A tryptophan on one of the target's helices marks the site considered here, with acidic side chains nearby and the chain's C-terminal tail alongside. The target is a DUF2007 domain-containing protein from Bacillota, possibly just one domain of it, and the binder is an antibody Fv with a heavy chain (HC) and a light chain (LC). All structures and outcomes here are computed, with no affinity measurements behind them.

Target sequence: MNYCENCYHLTNQERCPYCHSAALREVHDDDYCFLITQSAIWCEAIKETLEQHHIVYECIQEMGSGLSLKVGPYLENYHFYVPYHQYAQAQELMKRFEDSQ

Starting binder: VH: EVQLQESGPSLVKPSQTLSLTCSVTGDSVTSGSGSWIRKFPGNKLEYMGYISSGGSTYYHPSLKSRISITRDTSKNQYYLQLNSVTTEDTATYYCARSLLKYWGQGTSVTVSS VL: DIVLTQSPATLSVTPGDSVSLSCRASQSVSDLLHWYQQKSHESPRLLIKYASTLESGIPSRFSGSGSGTDFTLSINSVETEDFGMYFCQQLLSLPLTFGGGTKLEIK

In silico complex, binder last:
């Protein structure tokens, strides 16, 4: 399993399919991996879910691109990252939020 | 524990602007998303929109042209402004936090001549 | 918008009866469905989160089940304080939407 050092996604490919970077290496247990992006309204529910299962996480708020014409909730996304050794458990828990929009 | 309390006029004339305040205690308006919900006569609930912890807003598409949700972080308050009201805007208005876990007591608003 | 249809509109029961309330979604909402109680002149009170998780402080006679499109709120041995309105609400997509409610009233 490869780890993209540019966007923190996991992949088995030689280039990151998400950001196209070639900066890939083997993932380590303590690497913070991208988990899910969600809008502000679901952020507290995701935090509660992860904390309830004792999963360590980072949550980073991103406003949309400066070149984007998005307004309101579509400009404010929250990105969650978890250590690789908790990634599989966290991913299973996030299934309920995958299609939330 | 978060507590919310709505305040504002109970009677508004058609075509005027409805302005409501939600006073928050026990947590900061910058620590989560604040939502507005209304309940029409006949018990129909409508989600109106929110303002996020970072200040970005979402509005229900049917209200988008006439709704504004804002906040004052120093007073720890949310505000709802609904322009050009009609009798169809007669409802009980609620503010809420934490994905609608915590609700205010609601404030009844009648739109009538 | 995701439409939630609650049935029946009204349930008339005697305290001690056990009841089930239905909520059906126009599309799958996974388990992203909450149940609320609203008594006269009160704000909504969260009972069940994520279809089946009992909220802290809610009596164990309340339970929720279902996933996808069909959901049930059950009250085992209704007590006098349980009379009022019950609403389901989906959390899959904005706008968040509510069911039309079920009124639980004394027979």
């Amino acid at each position: 399993m490869n780890y993209c050092e540019n966007c923190y996604h996991l992949t088995n490919q030689e280039r990151c399919p998400y950001c196209h970077s070639a900066a890939l290496r083997e993932v380590h247990d303590d690497d913070y991996c991208f988990l899910i992006t969600q809008s502000a309204i679901w952020c507290e529910a995701i935090k509660e879910t992860l904390e309830q299962h004792h999963i360590v996480y980072e949550c980073i708020q991103e406003m949309g691109s400066g070149l984007s014409l998005k307004v309101g909730p579509y400009l404010e996304n929250y990105h969650f990252y978890v250590p690789y050794h908790q990634y599989a458990q966290a991913q299973e828990l996030m299934k309920r939020f995958e299609d939330s929009q | 524990e978060v507590q919310l309390q709505e305040s504002g006029p109970s009677l508004v004339k058609p075509s005027q602007t409805l302005s409501l305040t939600c006073s928050v205690t026990g947590d900061s308006v910058t620590s989560g998303s604040g939502s507005w919900i209304r309940k029409f006569p006949g018990n129909k609930l409508e989600y109106m929109g929110y303002i996020s912890s970072g200040g970005s807003t979402y509005y229900h598409p049917s209200l988008k042209s006439r709704i504004s949700i804002t906040r004052d972080t120093s007073k720890n308050q949310y505000y709802l402004q609904l322009n050009s009201v009609t009798t169809e805007d007669t409802a009980t208005y609620y503010c809420a936090r934490s994905l609608l876990k915590y609700w205010g007591q609601g404030t009844s608003v009648t739109v009538s001549s | 918008d995701i439409v939630l249809t609650q049935s029946p509109a009204t349930l008339s029961v005697t305290p001690g009866d056990s009841v089930s309330l239905s909520c059906r979604a126009s599309q799958s909402v996974s388990d992203l469905l909450h149940w609320y109680q609203q008594k006269s002149h009160e704000s909504p009170r969260l009972l069940i989160k994520y279809a089946s998780t009992l909220e802290s402080g809610i009596p164990s006679r309340f339970s929720g089940s279902g996933s996808g499109t069909d959901f049930t709120l059950s009250i085992n041995s209704v007590e006098t304080e349980d009379f009022g309105m019950y609403f389901c609400q989906q959390l899959l997509s904005l706008p968040l939407t509510f069911g039309g409610g079920t009124k639980l009233e004394i027979k």

Numbering runs sequentially along each chain rather than by an antibody scheme. Binder residues carry HC or LC, and unprefixed residues belong to the target. Each round is compared with the baseline, the best design so far.

Round 1. What does LC L91D do in CDR-L3?

Prediction: It is predicted to impair binding severely. LC Leu91 hydrogen-bonds to Trp42 through its backbone, but with aspartate the complex cannot be modelled reliably. Aspartate has the same backbone groups, so the likely problem is a charge placed near a hydrophobic patch.

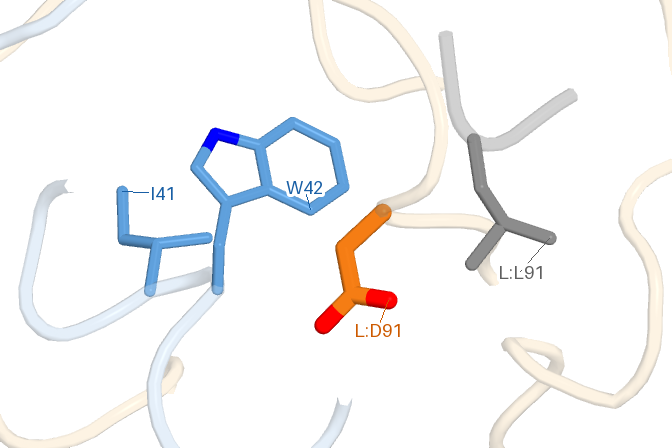
LC L91D near Ile41 and Trp42, with the old side chain gray, the new one orange and target residues blue, as in all the close-ups. Here and below, any dashes link polar atoms that lie close in one sampled model; the discussion ignores those that don't recur across predictions.

Round 2. How does LC S30T, in CDR-L1, fare?

Prediction: It outperforms in silico. LC Ser30 only grazes Arg96, whereas threonine packs against that residue and hydrogen-bonds to its backbone. The added methyl group plausibly fills space and steadies the hydroxyl. Elsewhere, HC Leu99 gains packing on Glu44, and HC Ser56 loses its packing on Glu76. LC S30T joins the baseline.

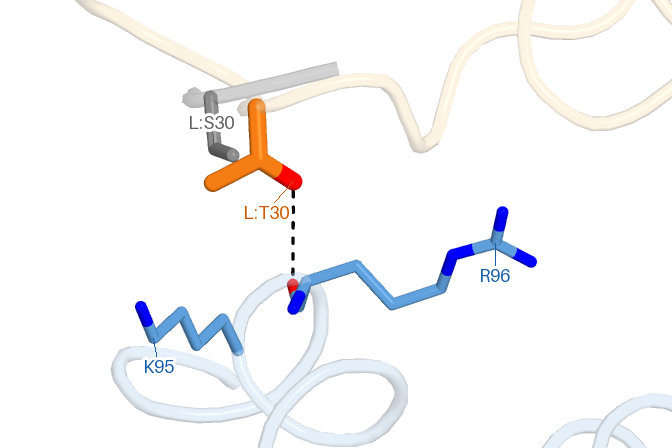
LC S30T beside Lys95 and Arg96.

Round 3. What happens with HC S52E + LC L94F?

Prediction: The pair is predicted to be strongly deleterious, and no dependable complex emerges. In the baseline, HC Ser52 hydrogen-bonds to Glu76, while LC Leu94 packs on Trp42 and pairs backbone to backbone with Gln101. A glutamate could repel Glu76, and a phenylalanine could crowd Trp42, but the two effects cannot be separated.

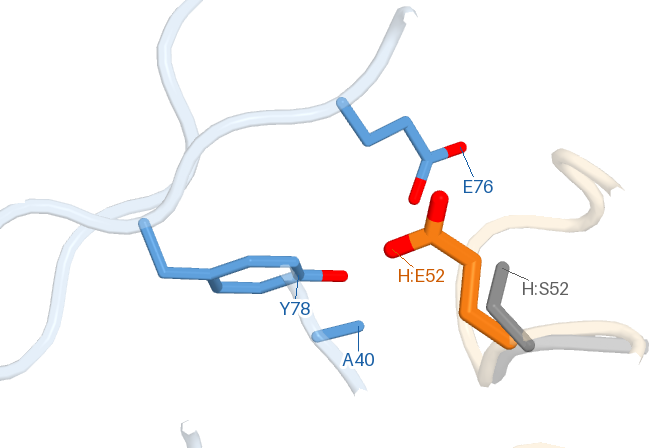
HC S52E with Ala40, Glu76 and Tyr78.

Round 4. What follows from HC S56G in CDR-H2?

Prediction: This change is predicted to be neutral. HC Ser56 packs on Tyr74 and hydrogen-bonds to Glu76; glycine gives up the packing and reaches Glu76 through its backbone. HC Tyr59 gains packing on Pro73, while HC Gly54 loses its backbone bond to Glu76. The trades appear to cancel, and the baseline keeps serine.

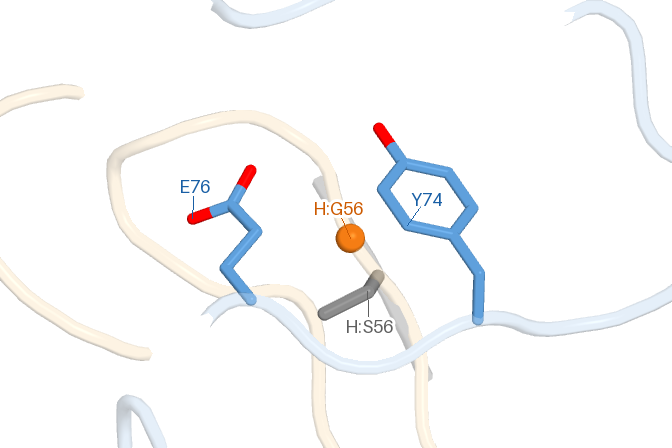
HC S56G next to Tyr74 and Glu76.

Round 5. How does the design respond to HC S98G in CDR-H3?

Prediction: It is predicted to bind about as well as before. Serine and glycine both merely brush Glu44, so the hydroxyl seems to contribute little at the interface. The change is not kept.

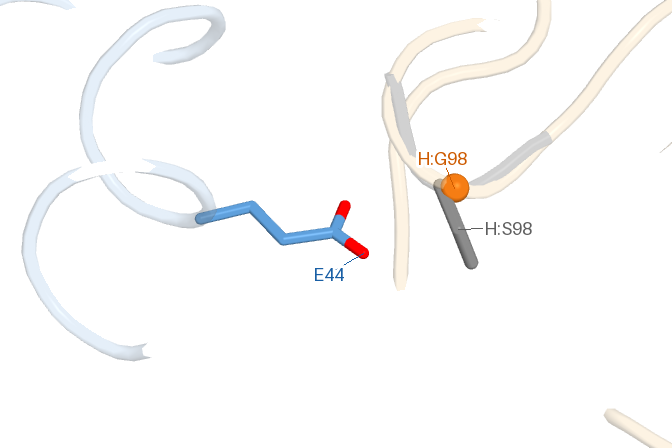
HC S98G near Glu44.

Round 6. What is the effect of LC L32Q in CDR-L1?

Prediction: The variant is predicted to bind far more weakly. LC Leu32 rests against Arg96 and Phe97, and with glutamine the binder's placement becomes uncertain. A polar amide is probably a poor substitute for leucine against an aromatic ring and the hydrocarbon stretch of an arginine.

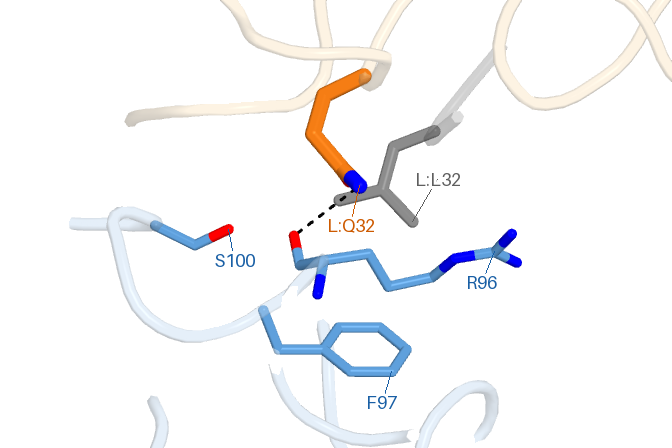
LC L32Q among Arg96, Phe97 and Ser100.

Round 7. And LC L32F, at the same position?

Prediction: It underperforms badly in silico. No trustworthy arrangement replaces the leucine's packing on Arg96 and Phe97. Phenylalanine is hydrophobic too, but larger and flat, so the two substitutions together suggest that this spot selects for shape as well as nonpolar character.

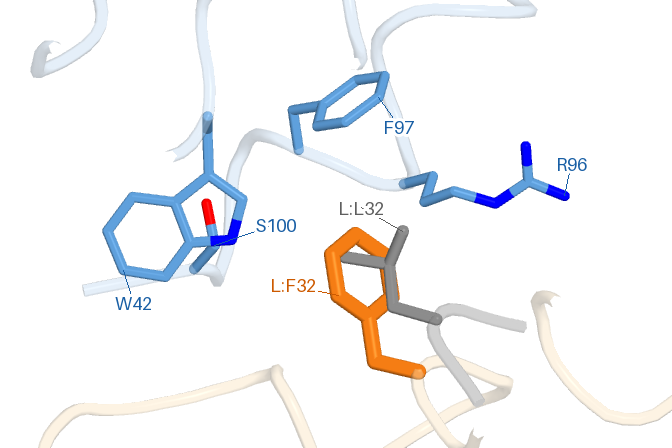
LC L32F with Trp42, Arg96, Phe97 and Ser100.

Round 8. What comes of HC G54L in CDR-H2?

Prediction: It is predicted to be harmless, with no clear gain. The backbone hydrogen bond from HC Gly54 to Glu76 gives way to leucine packing on Gln61, Met63 and Glu76, and HC Ser33 gains a hydrogen bond to Glu44. There seems to be room here, but touching more of the target need not make a better design. The baseline stands.

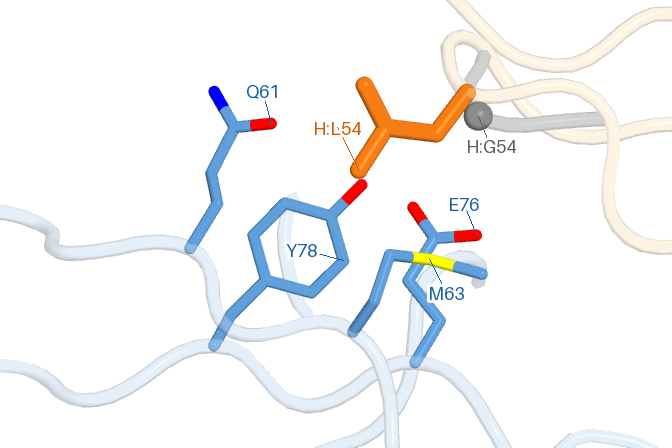
HC G54L with Gln61, Met63, Glu76 and Tyr78.

Round 9. What does LC D31K do in CDR-L1?

Prediction: It is predicted to be very harmful. LC Asp31 packs on Arg96 and forms a salt bridge with it, whereas the lysine variant yields no credible complex. Reversing the charge presumably turns that attraction into repulsion.

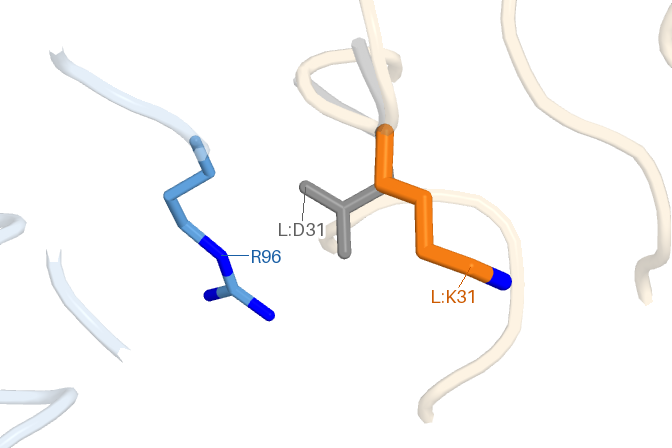
LC D31K beside Arg96, with the variant laid onto the earlier design's pose.

Round 10. How does HC S53N + LC L91F compare?

Prediction: The pair performs on a par with the baseline in silico and is not kept. Asparagine at HC 53 preserves the serine's hydrogen bond to Tyr78. Phenylalanine at LC 91 exchanges the backbone bond to Trp42 for packing on Trp42 and Ala45, while LC Lys49 loses packing on Glu48. Set beside round 1, this suggests that LC 91 accepts nonpolar bulk more readily than a negative charge.

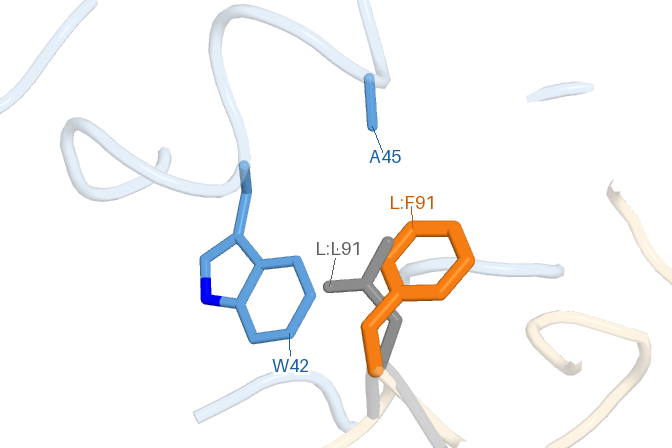
LC L91F against Trp42 and Ala45.

Round 11. What about HC S56G + LC L92H?

Prediction: Together they are predicted to improve binding. HC Gly56 repeats the trades of round 4, including the backbone bond to Glu76 and the packing of HC Tyr59 on Pro73. In CDR-L3, LC Leu92 packs on Ser100 and makes backbone hydrogen bonds with Ser100 and Gln101. Histidine retains only the Ser100 bond, but packs on Asp99 and hydrogen-bonds to the backbone of Glu98. LC Tyr50 also gains packing on Glu48.

A polar ring plausibly suits this acidic tail better than leucine does. Since the glycine alone is neutral, the histidine seems to matter, though it is never tried alone and the two may cooperate. Both enter the baseline.

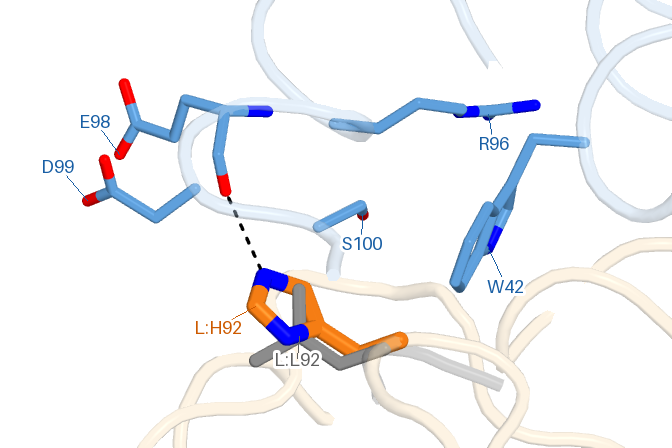
LC L92H with Trp42, Arg96, Glu98, Asp99 and Ser100.

Round 12. Where does LC S93N, in CDR-L3, leave the design?

Prediction: The change is predicted to be neutral. LC Ser93 lightly touches Trp42 and Gln101. Asparagine extends that reach to Asp99 and Ser100, but every contact remains glancing, which may be why it earns nothing. Serine stays.

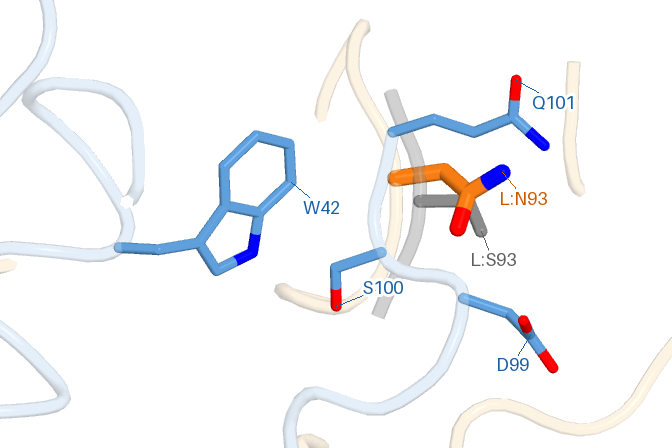
LC S93N near Trp42, Asp99, Ser100 and Gln101.

Round 13. What results from LC L32D + LC S93E?

Prediction: This variant is predicted to bind much more weakly, and its position on the target is unresolved. Aspartate replaces the leucine that packs on Arg96 and Phe97, while glutamate replaces a marginal serine close to the acidic tail. Rounds 6 and 7 make the loss of LC Leu32 a likely cause, but charge repulsion could contribute as well.

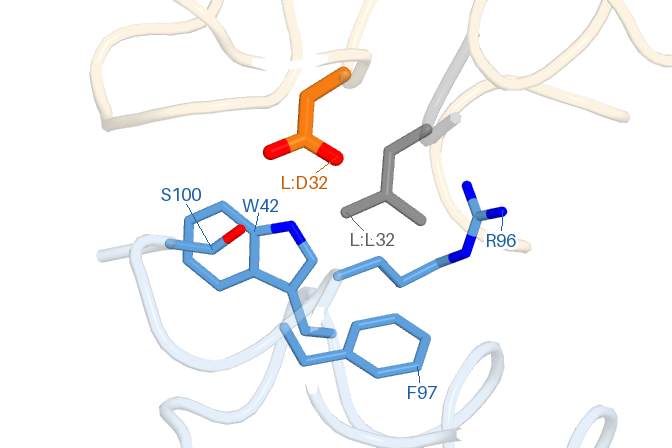
LC L32D with Trp42, Arg96, Phe97 and Ser100.

Round 14. How does HC S98H + LC T30Y turn out?

Prediction: It underperforms by a wide margin in silico. Histidine at HC 98, like serine, hardly reaches Glu44. Tyrosine at LC 30 packs on Arg96 and Asp99 and hydrogen-bonds to Asp99, but forfeits the threonine's bond to the Arg96 backbone.

HC Gly54 regains its bond to Glu76, yet HC Ser33 loses a backbone bond to Glu44, HC Tyr59 leaves Pro73, and LC Asp31 stops packing on Arg96. The larger side chains may shift the whole interface, though neither can be blamed alone.

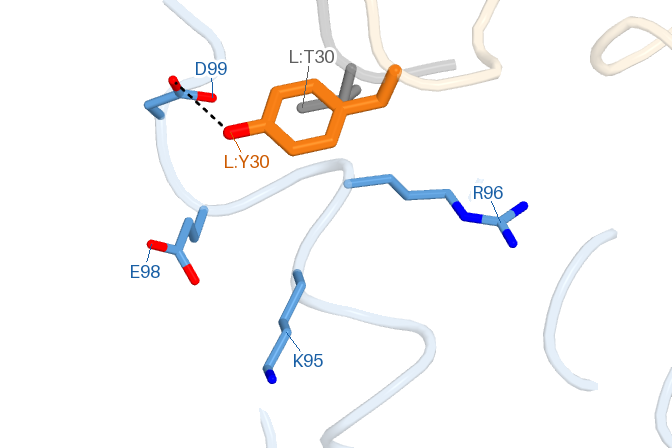
LC T30Y with Lys95, Arg96, Glu98 and Asp99.

Round 15. What does HC L99S do in CDR-H3?

Prediction: It is predicted to be beneficial. HC Leu99 packs on Glu44 and Ala45, whereas serine hydrogen-bonds to Glu44 through its backbone. HC Tyr50 gains a bond to the Ala40 backbone and packing on Leu75, and LC Leu94 gains packing on Gln101. Because the new bond at HC 99 uses the backbone, the benefit may come from a smaller residue letting the binder settle against the helix. HC L99S is carried forward.

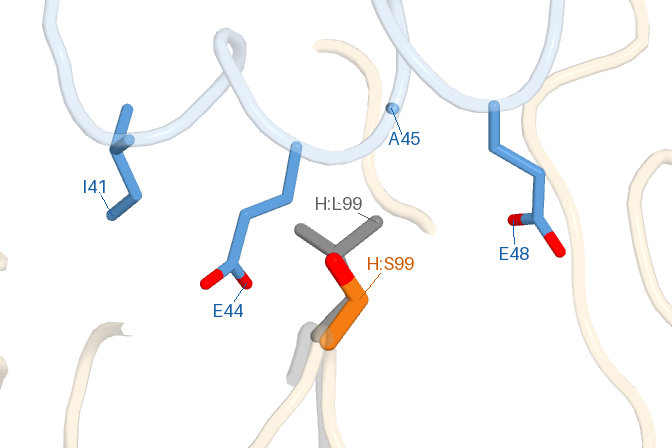
HC L99S facing Ile41, Glu44, Ala45 and Glu48.

Round 16. What is the outcome of LC D31F?

Prediction: It is predicted to impair binding greatly. Phenylalanine cannot reproduce the aspartate's salt bridge to Arg96, and no convincing complex forms in the model. Aromatic rings can stack on arginine, but the results for both lysine and phenylalanine point to a need for a compact acidic residue here.

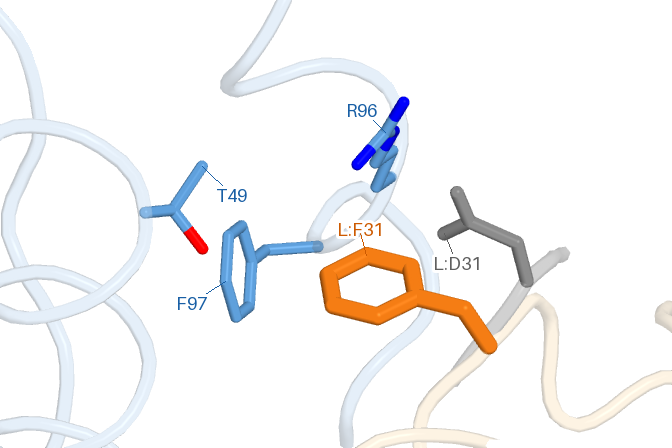
LC D31F with Thr49, Arg96 and Phe97.

Round 17. What happens when HC G56S restores the original residue?

Prediction: The design is predicted to bind more weakly. Serine still hydrogen-bonds to Glu76, in place of the glycine's backbone bond, and HC Tyr58 gains packing on Leu75. However, HC Thr57 loses its backbone pairing with Tyr74. Serine and glycine are level in round 4, so the preference for glycine apparently depends on the changes adopted since.

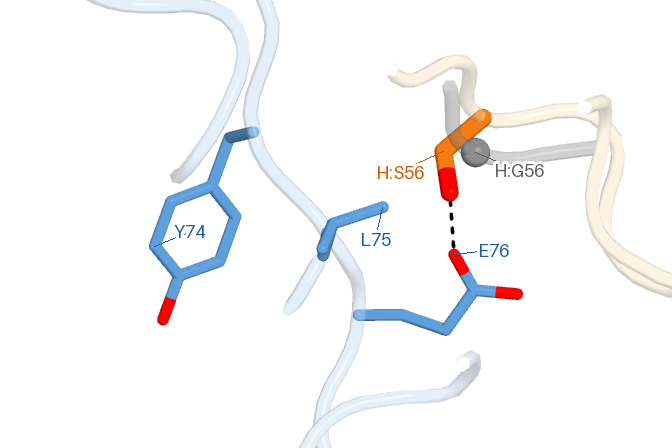
HC G56S beside Tyr74, Leu75 and Glu76.

Round 18. How does HC G56M fare?

Prediction: It is predicted to be deleterious. Methionine packs on Tyr74, Leu75 and Glu76 instead of making the backbone bond to Glu76, and HC Ser53 gains a hydrogen bond to Tyr78. HC Tyr50 loses its Ala40 bond and Leu75 packing, and HC Thr57 again parts from Tyr74. In this baseline, a side chain at HC 56 seems to hinder the close approach of the two backbones.

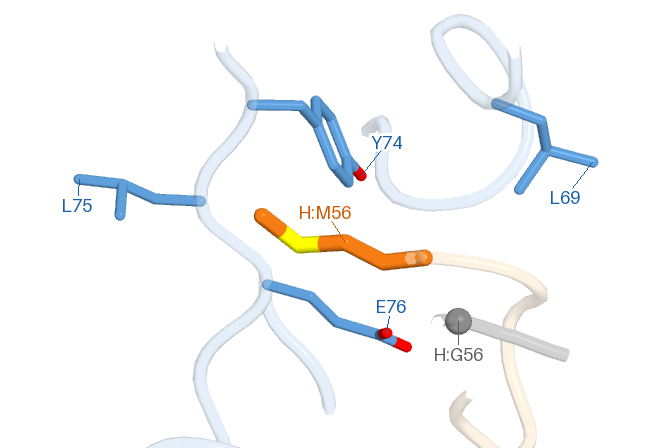
HC G56M with Leu69, Tyr74, Leu75 and Glu76.

The best design overall is the one from round 15, carrying HC S56G + HC L99S + LC S30T + LC L92H. It far outperforms the starting binder in silico, and its interface is modelled with confidence.

Final binder: VH: EVQLQESGPSLVKPSQTLSLTCSVTGDSVTSGSGSWIRKFPGNKLEYMGYISSGGGTYYHPSLKSRISITRDTSKNQYYLQLNSVTTEDTATYYCARSSLKYWGQGTSVTVSS VL: DIVLTQSPATLSVTPGDSVSLSCRASQSVTDLLHWYQQKSHESPRLLIKYASTLESGIPSRFSGSGSGTDFTLSINSVETEDFGMYFCQQLHSLPLTFGGGTKLEIK

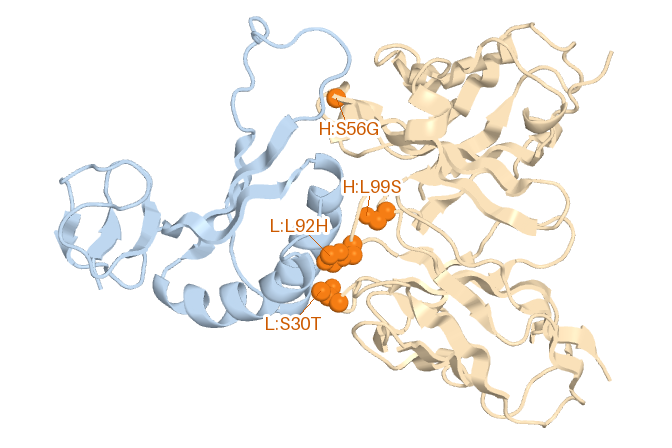
The whole final complex, with the target pale blue, the binder pale orange and side chains that differ from the start as orange spheres.

What does this target want from a binder? Around Arg96 and Phe97, the predictions favor a small hydroxyl-bearing threonine at LC 30, an aspartate at LC 31 for the salt bridge, and a leucine at LC 32 for packing. Along the acidic tail, they favor histidine at LC 92, as tested together with glycine at HC 56.

On the neighbouring helix, the modelled interface covers Ile41 and Trp42 with nonpolar side chains, including LC Leu94 and LC Leu96, and LC 91 is best kept hydrophobic. HC Tyr50 meets Ala40 and Ile41, while LC Lys49 and LC Tyr50 engage Glu48. Facing the glutamates, the predictions favor small residues that allow hydrogen bonding: serines at HC 33 and HC 99 for Glu44, and HC Ser52 and HC Gly56 for Glu76, with HC Thr57 pairing with the Tyr74 backbone.

The predictions argue against giving up the acid at LC 31, replacing LC Leu32, putting a negative charge at LC 91, or restoring a side chain at HC 56 in the final design. Paired changes also urge caution with bulk at LC 30, LC 94 or HC 98, and with new acids near Glu76 or the tail. Overall, they favor a close fit and well-placed backbone hydrogen bonds over larger side chains that simply touch more of the target.